The target is a HAD domain-containing protein from Cupriavidus, possibly a single domain of a larger chain.

Target sequence: MKNCERIRIFLNIEGVLVPCGAGLPPIDAESDEGRRYWRWSPLLIDLVNRFDSAIVLRTSLLLMLPLDGFTSRMPIELARRVEGATEPIGKPRMSGLLRTATQYEVIARYVRAKRFKCWCVLDDREEGWSRDNAWRLIRTNPELGLSDDSPLSQLWKILEKLQSNVKS

The binder is an 88-residue minibinder of helices and strands.

Starting sequence: MSEELAKILRELMALVVEIIRERGIKDVDEELLVKLIKEASKEVNKNKKYSVSVEGDEVVVRRKSDGAALVAITIKEFKRLVKVMLKQ

Predicted starting complex, target first:
Amino acid sequence: MKNCERIRIFLNIEGVLVPCGAGLPPIDAESDEGRRYWRWSPLLIDLVNRFDSAIVLRTSLLLMLPLDGFTSRMPIELARRVEGATEPIGKPRMSGLLRTATQYEVIARYVRAKRFKCWCVLDDREEGWSRDNAWRLIRTNPELGLSDDSPLSQLWKILEKLQSNVKS
Amino acid sequence: MSEELAKILRELMALVVEIIRERGIKDVDEELLVKLIKEASKEVNKNKKYSVSVEGDEVVVRRKSDGAALVAITIKEFKRLVKVMLKQ
Repeated sequence: MKNCERIRIFLNIEGVLVPCGAGLPPIDAESDEGRRYWRWSPLLIDLVNRFDSAIVLRTSLLLMLPLDGFTSRMPIELARRVEGATEPIGKPRMSGLLRTATQYEVIARYVRAKRFKCWCVLDDREEGWSRDNAWRLIRTNPELGLSDDSPLSQLWKILEKLQSNVKS
Repeated sequence: MSEELAKILRELMALVVEIIRERGIKDVDEELLVKLIKEASKEVNKNKKYSVSVEGDEVVVRRKSDGAALVAITIKEFKRLVKVMLKQ
């Protein structure tokens, strides 16, 4: 099909929407504590609304709090965009190698299984990325997350690129 | 199967947190964390289906029946999650 599919943003939480070490989200995202926890989320909300994007969570915090519990604690404007999550941690890559599947490998398996063409990734890590797909990664500084101007600019440009690729 | 593996890792992390609190440990580096993980793994490894071990710089969950490595998490990421639990 030649139509542009909805853009999927694979989203890490710590170092992107919240500071590293912030812990688990408070139960009420709209409380003072919740707003402090999700402090960088408004920046993403604006963009997902502009591009009508979906979110796939890619976070090890889902080991601690199952998906329904996690999404119930997110700001509603992000929670309603969440359509799924990757495995919170990966499988070892190969027999005889004791390396965790990289964040990229977990995402790549999900993308292949769902046959997504329009996707990008927000993460503070870059390990394992292929050259062919490295452009899809928007890497944050974990101390600043999305409050840093560079990742927001990159996200905007990539969303524009993804939105236009099927239409030409 | 993924939920079973997540429960094993959560159990291991909870035991490590319990040890840290009981002993009043204030600062945990990766070397100390490995020791605590090895202590906690003795209890977790009573599980009939799965075992956990430190293998290089990772915590690995293996199926006991054939020894297959099912999931692994780096010591660095394990430490991050333990710190999350300590704030609870």

The site combines a helical patch of the target, Ser60 to Met64, with loops around its Gly21, Ile89 and Thr100. The binder's first and third helices face the helical patch, while its strands meet the loops running from target Ile89 to Thr100. All structures and outcomes here are computed predictions for this interface, not measurements.

Each variant edits the parent, meaning the best design so far. Residues belong to the binder unless identified as the target's.

## Variant 1

The edits are Ala6Lys/Arg62Tyr/Ala69Pro/Ala72Ser. In the parent, Ala6 grazes target Leu63, Arg62 grazes target Leu98, Ala69 rests on target Pro92, and the Ala72 backbone hydrogen-bonds to target Thr100. Predicted binding is enhanced, and this variant becomes the parent.

Lys6 now packs against target Leu63, Pro69 lies on target Met94 and Leu98, and Ser72 hydrogen-bonds to target Thr100. Tyr62 remains peripheral. Fuller nonpolar contact plausibly helps, though no single edit can take the credit.

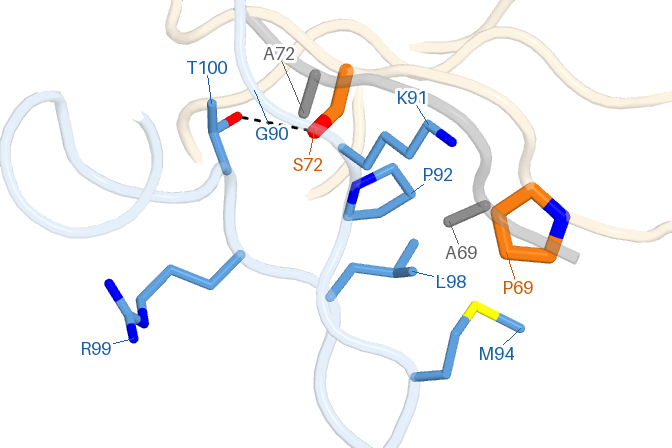
Ala72Ser and Ala69Pro near target Pro92, Met94, Leu98 and Thr100, with old side chains gray, new ones orange and target residues blue. Here and below, any dashes link polar atoms that lie close in one sampled model; the text follows the consensus of the predictions, so the two can differ.

## Variant 2

Glu55Ile/Ser72His/Lys87Ser changes a residue lying against target Leu98, a hydrogen-bond partner of target Thr100, and a lysine bonded to the backbone of target Gly21. This variant is predicted to bind far less strongly, and the parent stays.

The model finds no reliable placement for the binder. Histidine may crowd the loop, or serine may fall short of target Gly21, but these are guesses.

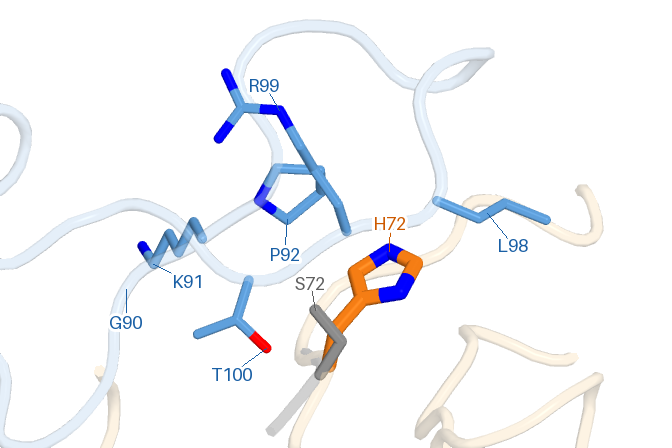
Ser72His beside target Pro92, Leu98 and Thr100.

## Variant 3

In Glu55Trp/Lys76Arg/Leu81Tyr, the outgoing Glu55 touches target Leu98, Lys76 brushes target Glu127, and Leu81 sits against target Ser60. These edits are expected to make the binder far inferior to the parent, so they are dropped.

No dependable complex emerges. Either large aromatic ring could be hard to accommodate.

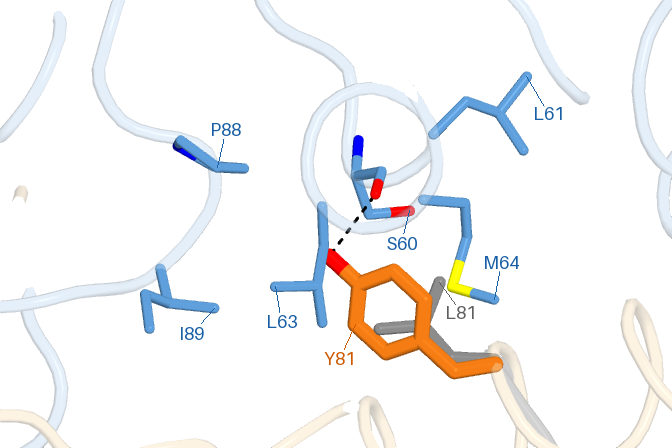
Leu81Tyr among target Ser60, Leu61, Leu63 and Met64.

## Variant 4

Ser72Glu/Lys87Leu replaces the residues that hydrogen-bond to target Thr100 and Gly21. Incorporating the pair is predicted to reduce affinity sharply, and the parent is kept.

The binder's position is again uncertain. Glutamate brings length and charge to a serine's place, and leucine has no side-chain donor for a backbone carbonyl. Either could be responsible.

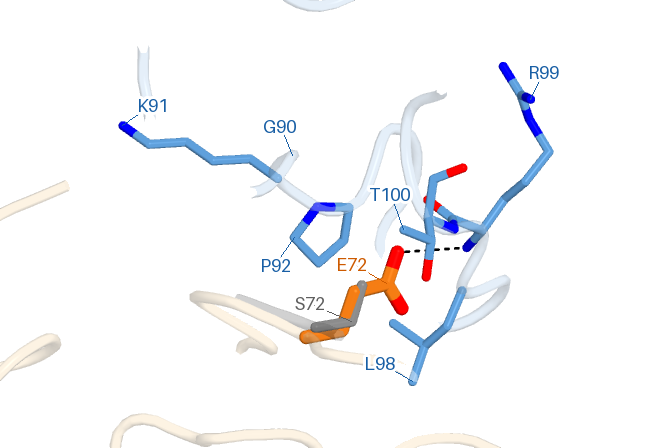
Ser72Glu near target Pro92, Arg99 and Thr100.

## Variant 5

Glu58Asp shortens an acidic side chain on the second strand. Glu58 lies against target Arg99 and Thr100 and hydrogen-bonds to the latter, including its backbone. Here modelled binding improves, giving a new parent.

Asp58 keeps only a hydrogen bond to target Thr100. Elsewhere, Leu9 gains contact with target Ile89, while Arg80 loses a salt bridge to target Glu14. A shorter side chain may make its bond with less loss of flexibility, but the contacts alone do not explain the gain.

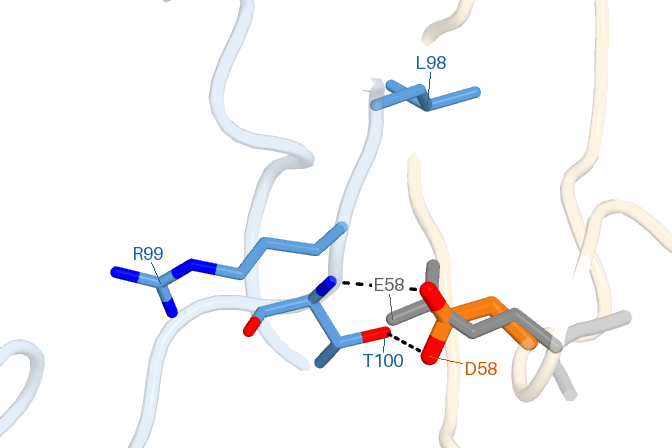
Glu58Asp beside target Leu98, Arg99 and Thr100.

## Variant 6

Leu9Ala trims a first-helix residue that touches target Ile89. For this edit, predicted binding is about steady, and the parent keeps its leucine.

Ala9 contacts target Leu63 instead, and Leu81 loses touch with target Met64. Position 9 apparently does not need a large side chain.

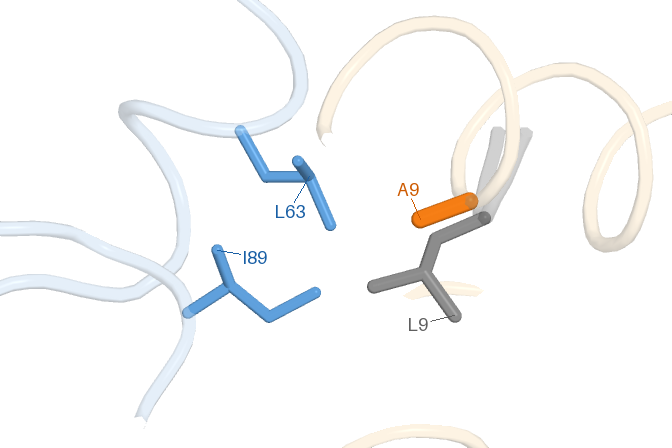
Leu9Ala with target Leu63 and Ile89.

## Variant 7

Leu81Phe alters a third-helix residue nestled against target Ser60, Leu63 and Met64. Predicted binding is greatly diminished, and the edit is discarded.

Phe81 reaches the same target residues, but Arg10 loses its packing against target Leu63, and Val84 against target Leu24. The rigid ring probably fits poorly and displaces its neighbours. Because this edit stands alone, it also makes position 81 a suspect in variant 3.

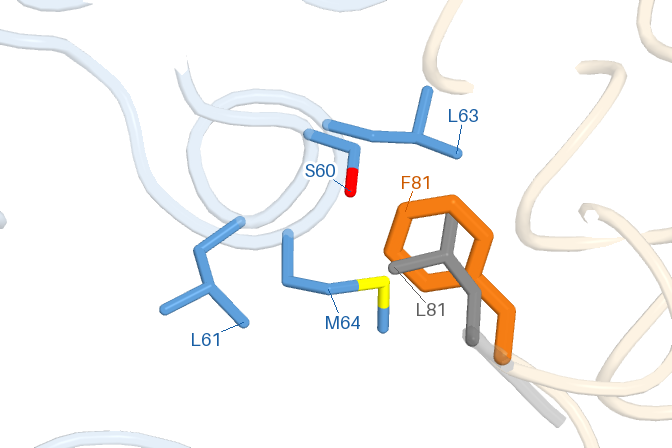
Leu81Phe against target Ser60, Leu61, Leu63 and Met64.

## Variant 8

With Leu5Glu/Leu70Val, both edits fall on the margins: Leu5 has no persistent target contact, and Leu70 only skims target Lys91 and Pro92. The variant is predicted to bind more strongly and becomes the parent.

Neither new residue adds a contact. Ser72, however, now packs against target Pro92 and Thr100, and Leu9 moves from target Ile89 to Leu63. Lys6 loses target Pro88, and Leu81 loses target Met64. The benefit seems indirect, perhaps a small change in how the binder sits.

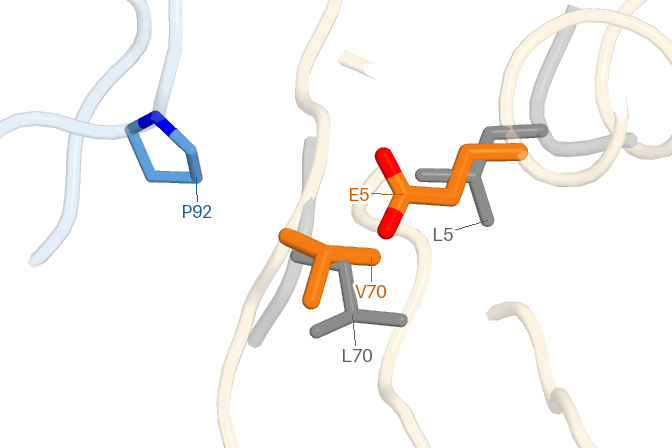
Leu70Val and Leu5Glu, shown with target Pro92.

## Variant 9

Ser72Leu/Glu77Phe/Leu81Asn/Lys87Leu replaces the hydrogen-bond partners of target Thr100, Ser60 and Gly21, along with the leucine beside target Ser60. In terms of predicted binding, the result is far inferior to the parent, which stays.

No credible pose is found. Polar groups become greasy while a greasy one becomes polar, so several mismatches may coincide.

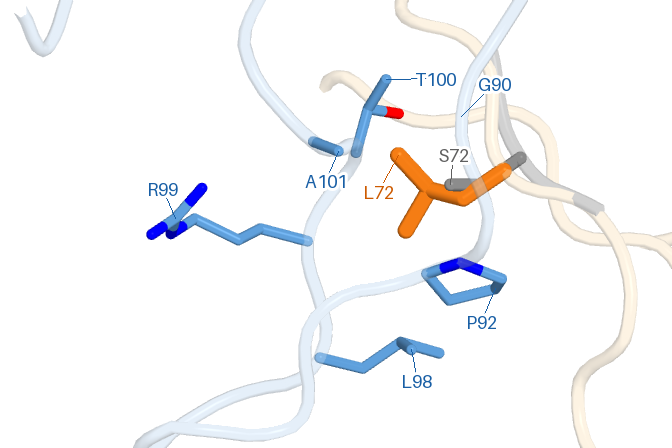
Ser72Leu laid onto the parent's pose, near target Pro92, Leu98 and Thr100.

## Variant 10

The edits are Lys48Pro/Arg80Lys/Leu86Met. Lys48, in a loop, and Leu86 make no lasting target contact, while Arg80 in the current parent forms a salt bridge with target Glu14. Incorporating them is expected to boost affinity, and all are carried forward.

Lys80 keeps the bridge, and Pro48 and Met86 stay clear of the target. Met1 gains a backbone hydrogen bond to target Glu87, and Leu81 picks up target Leu63 and Met64. Closer seating may explain the gain, but which edit produces it is unclear.

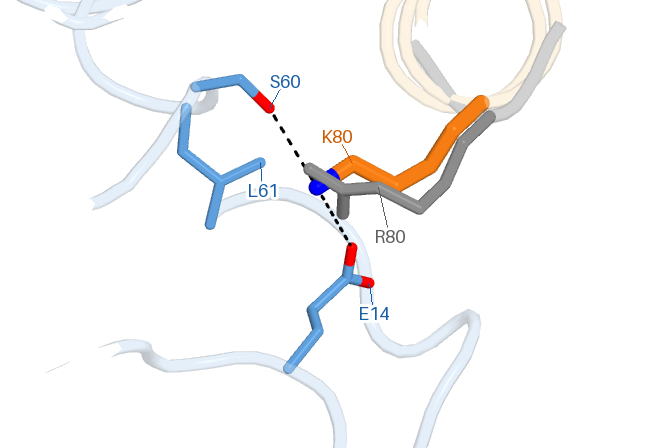
Arg80Lys with target Glu14, Ser60 and Leu61.

## Variant 11

Next comes Met1Gln/Glu77Arg/Lys80Glu/Leu81Gly. Met1 bonds to target Glu87 and lies on target Pro88 and Ile89. Glu77 bonds to target Ser60, Lys80 pairs with target Glu14, and Leu81 covers the helical patch. Modelled binding worsens severely, leaving the parent in place.

The complex cannot be placed with confidence. Glu80 would face a like charge on target Glu14, Arg77 could repel target Arg125, and glycine removes packing while tending to destabilize a helix.

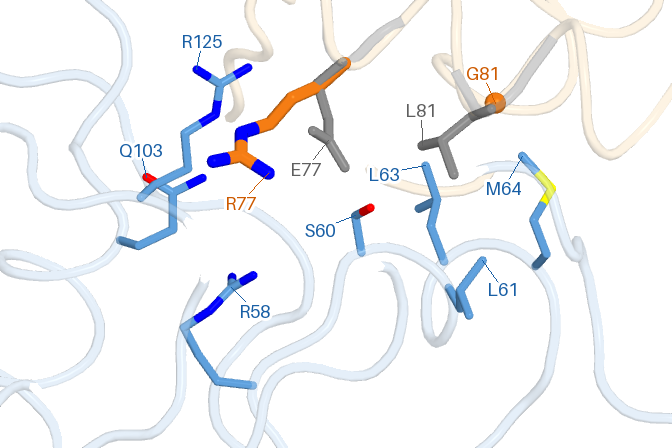
Glu77Arg and Leu81Gly laid onto the parent's pose, near target Ser60, Leu63, Met64 and Arg125.

## Variant 12

Met1His/Leu81His/Lys87Met changes the residues meeting target Glu87 to Ile89, the helical patch, and target Gly21, respectively. For this combination, predicted binding is much lower, and nothing is carried forward.

Once more, there is no trustworthy pose. A polar ring at position 81 probably suits the nonpolar patch poorly, though the other edits may contribute.

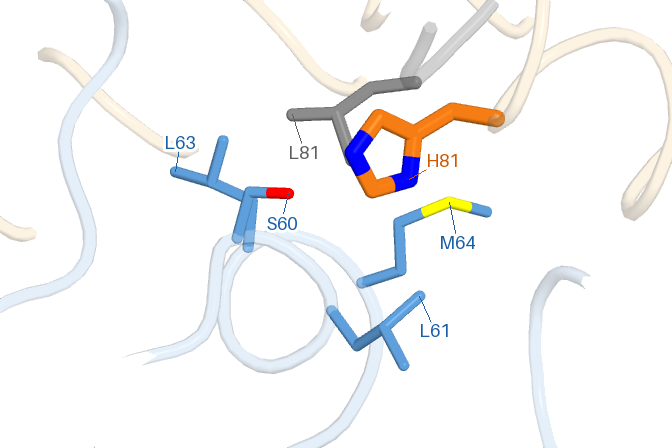
Leu81His facing target Ser60, Leu61, Leu63 and Met64.

## Variant 13

In Tyr62Val/Thr74Gly, the outgoing tyrosine just reaches target Leu98, and the threonine packs against target Thr100. Computed binding is diminished, so the parent stands.

Val62 has no stable contact, and Gly74 trades packing for a backbone hydrogen bond to target Thr100. Asp58 gains a bond to that residue's backbone, and Met1 shifts from target Pro88 to Leu63. Met13 and Leu81 both lose target Met64. The added bonds apparently do not repay the lost packing.

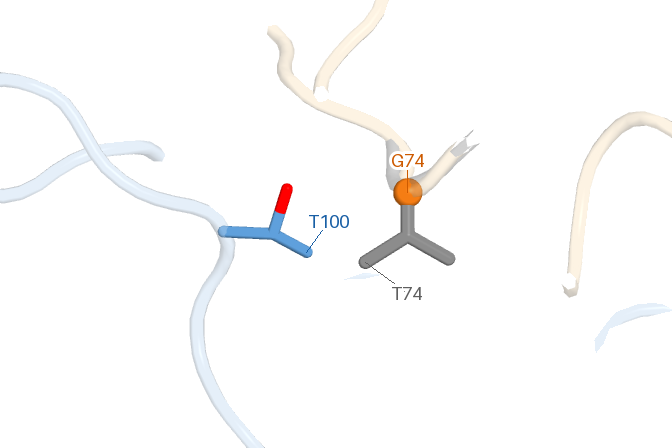
Thr74Gly beside target Thr100.

## Variant 14

Leu81Ile substitutes an isomer for the leucine touching target Ser60, Leu63 and Met64. This variant is expected to bind less strongly and is set aside.

Ile81 keeps target Ser60 and Met64 but misses target Leu63. Leu9 also loses target Leu63, Met13 loses target Met64, and Met1 loses its bond to target Glu87. Isoleucine branches closer to the backbone, so, as with phenylalanine, shape seems to matter beyond hydrophobicity.

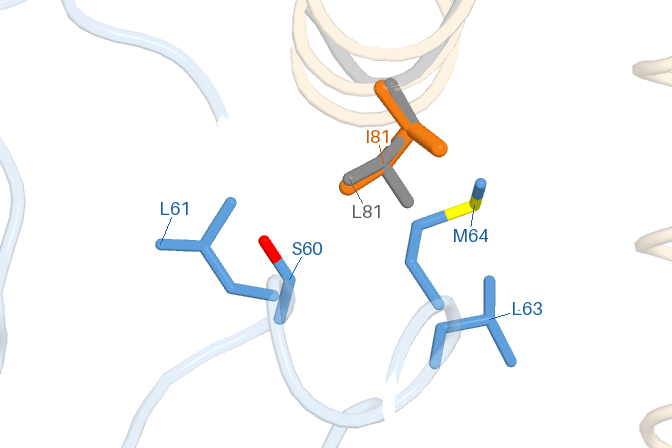
Leu81Ile against target Ser60, Leu61, Leu63 and Met64.

## Variant 15

Ala68Val/Lys80Arg changes an alanine without regular target contact and the lysine paired with target Glu14. The edits leave modelled binding on par with the parent, which is retained.

Val68 stays off the target. Arg80 bridges to target Asp124 instead, but approaches the like charge of target Arg125. Met1 shifts from target Pro88 to Leu63, while Met13 loses target Met64 and Leu81 loses target Leu63. Either basic residue seems workable, which cautions against crediting Lys80 alone for variant 10.

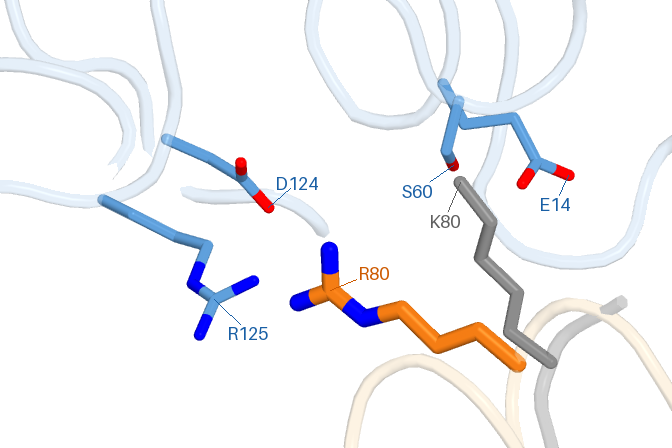
Lys80Arg among target Glu14, Asp124 and Arg125.

## Variant 16

Val70Met/Met85Trp enlarges a residue grazing target Lys91 and Pro92 and another resting on target Met64. Incorporating the pair is predicted to reduce affinity, so neither is adopted.

Both new residues keep their predecessors' contacts. Lys87 gains packing against target Gly21, but Met1 loses its bond to target Glu87. Extra bulk may nudge the binder, although the contacts give no clear cause.

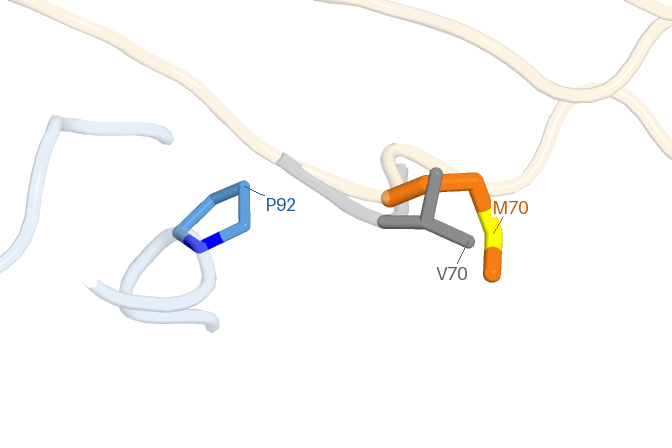
Val70Met beside target Pro92.

## What this target wants

The best design is variant 10, predicted to bind far better than the start, with a confidently modelled interface. It carries Leu5Glu/Ala6Lys/Lys48Pro/Glu58Asp/Arg62Tyr/Ala69Pro/Leu70Val/Ala72Ser/Arg80Lys/Leu86Met.

Final sequence: MSEEEKKILRELMALVVEIIRERGIKDVDEELLVKLIKEASKEVNKNPKYSVSVEGDDVVVYRKSDGAPVVSITIKEFKKLVKVMMKQ

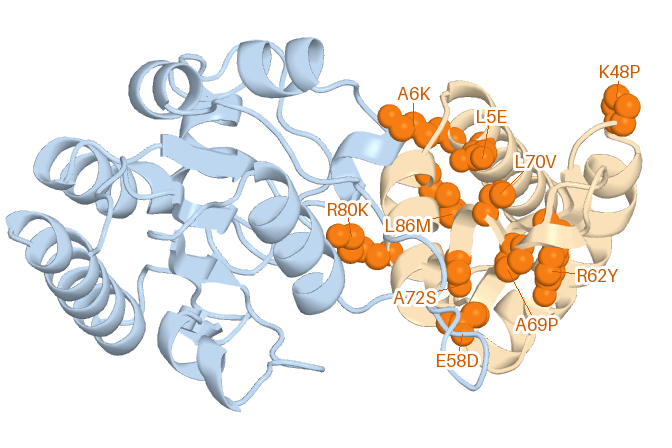
The whole final complex, with the target pale blue, the binder pale orange and side chains that differ from the start as orange spheres.

The predictions favor well-fitted nonpolar cover of the target's helical patch. Leucine at position 81 is the clearest preference, since phenylalanine and isoleucine each lower predicted binding on their own. Lys6, Leu9, Met13 and Met85 extend the cover over target Leu63 and Met64, with position 9 tolerating alanine. Val84 meets target Gly23, Leu24 and Leu61.

Along the target's loops, the predictions favor compact side chains. Pro69 lies against target Pro92, Met94 and Leu98, while Asp58, Ser72 and Thr74 gather around target Thr100. Met1, Val71 and Ile73 cover target Ile89. The favored design also keeps polar partners: Glu77 for target Ser60, a positive charge at position 80 for target Glu14, and Arg10 and Lys87 for the backbones of target Leu63 and Gly21.

The predictions argue most clearly against rings or altered branching at position 81. They also discourage enlarging Ser72, replacing Lys87, reversing the charges at positions 77 and 80, and adding bulk at positions 70 and 85, although those changes appear only in combinations and their separate costs remain unknown.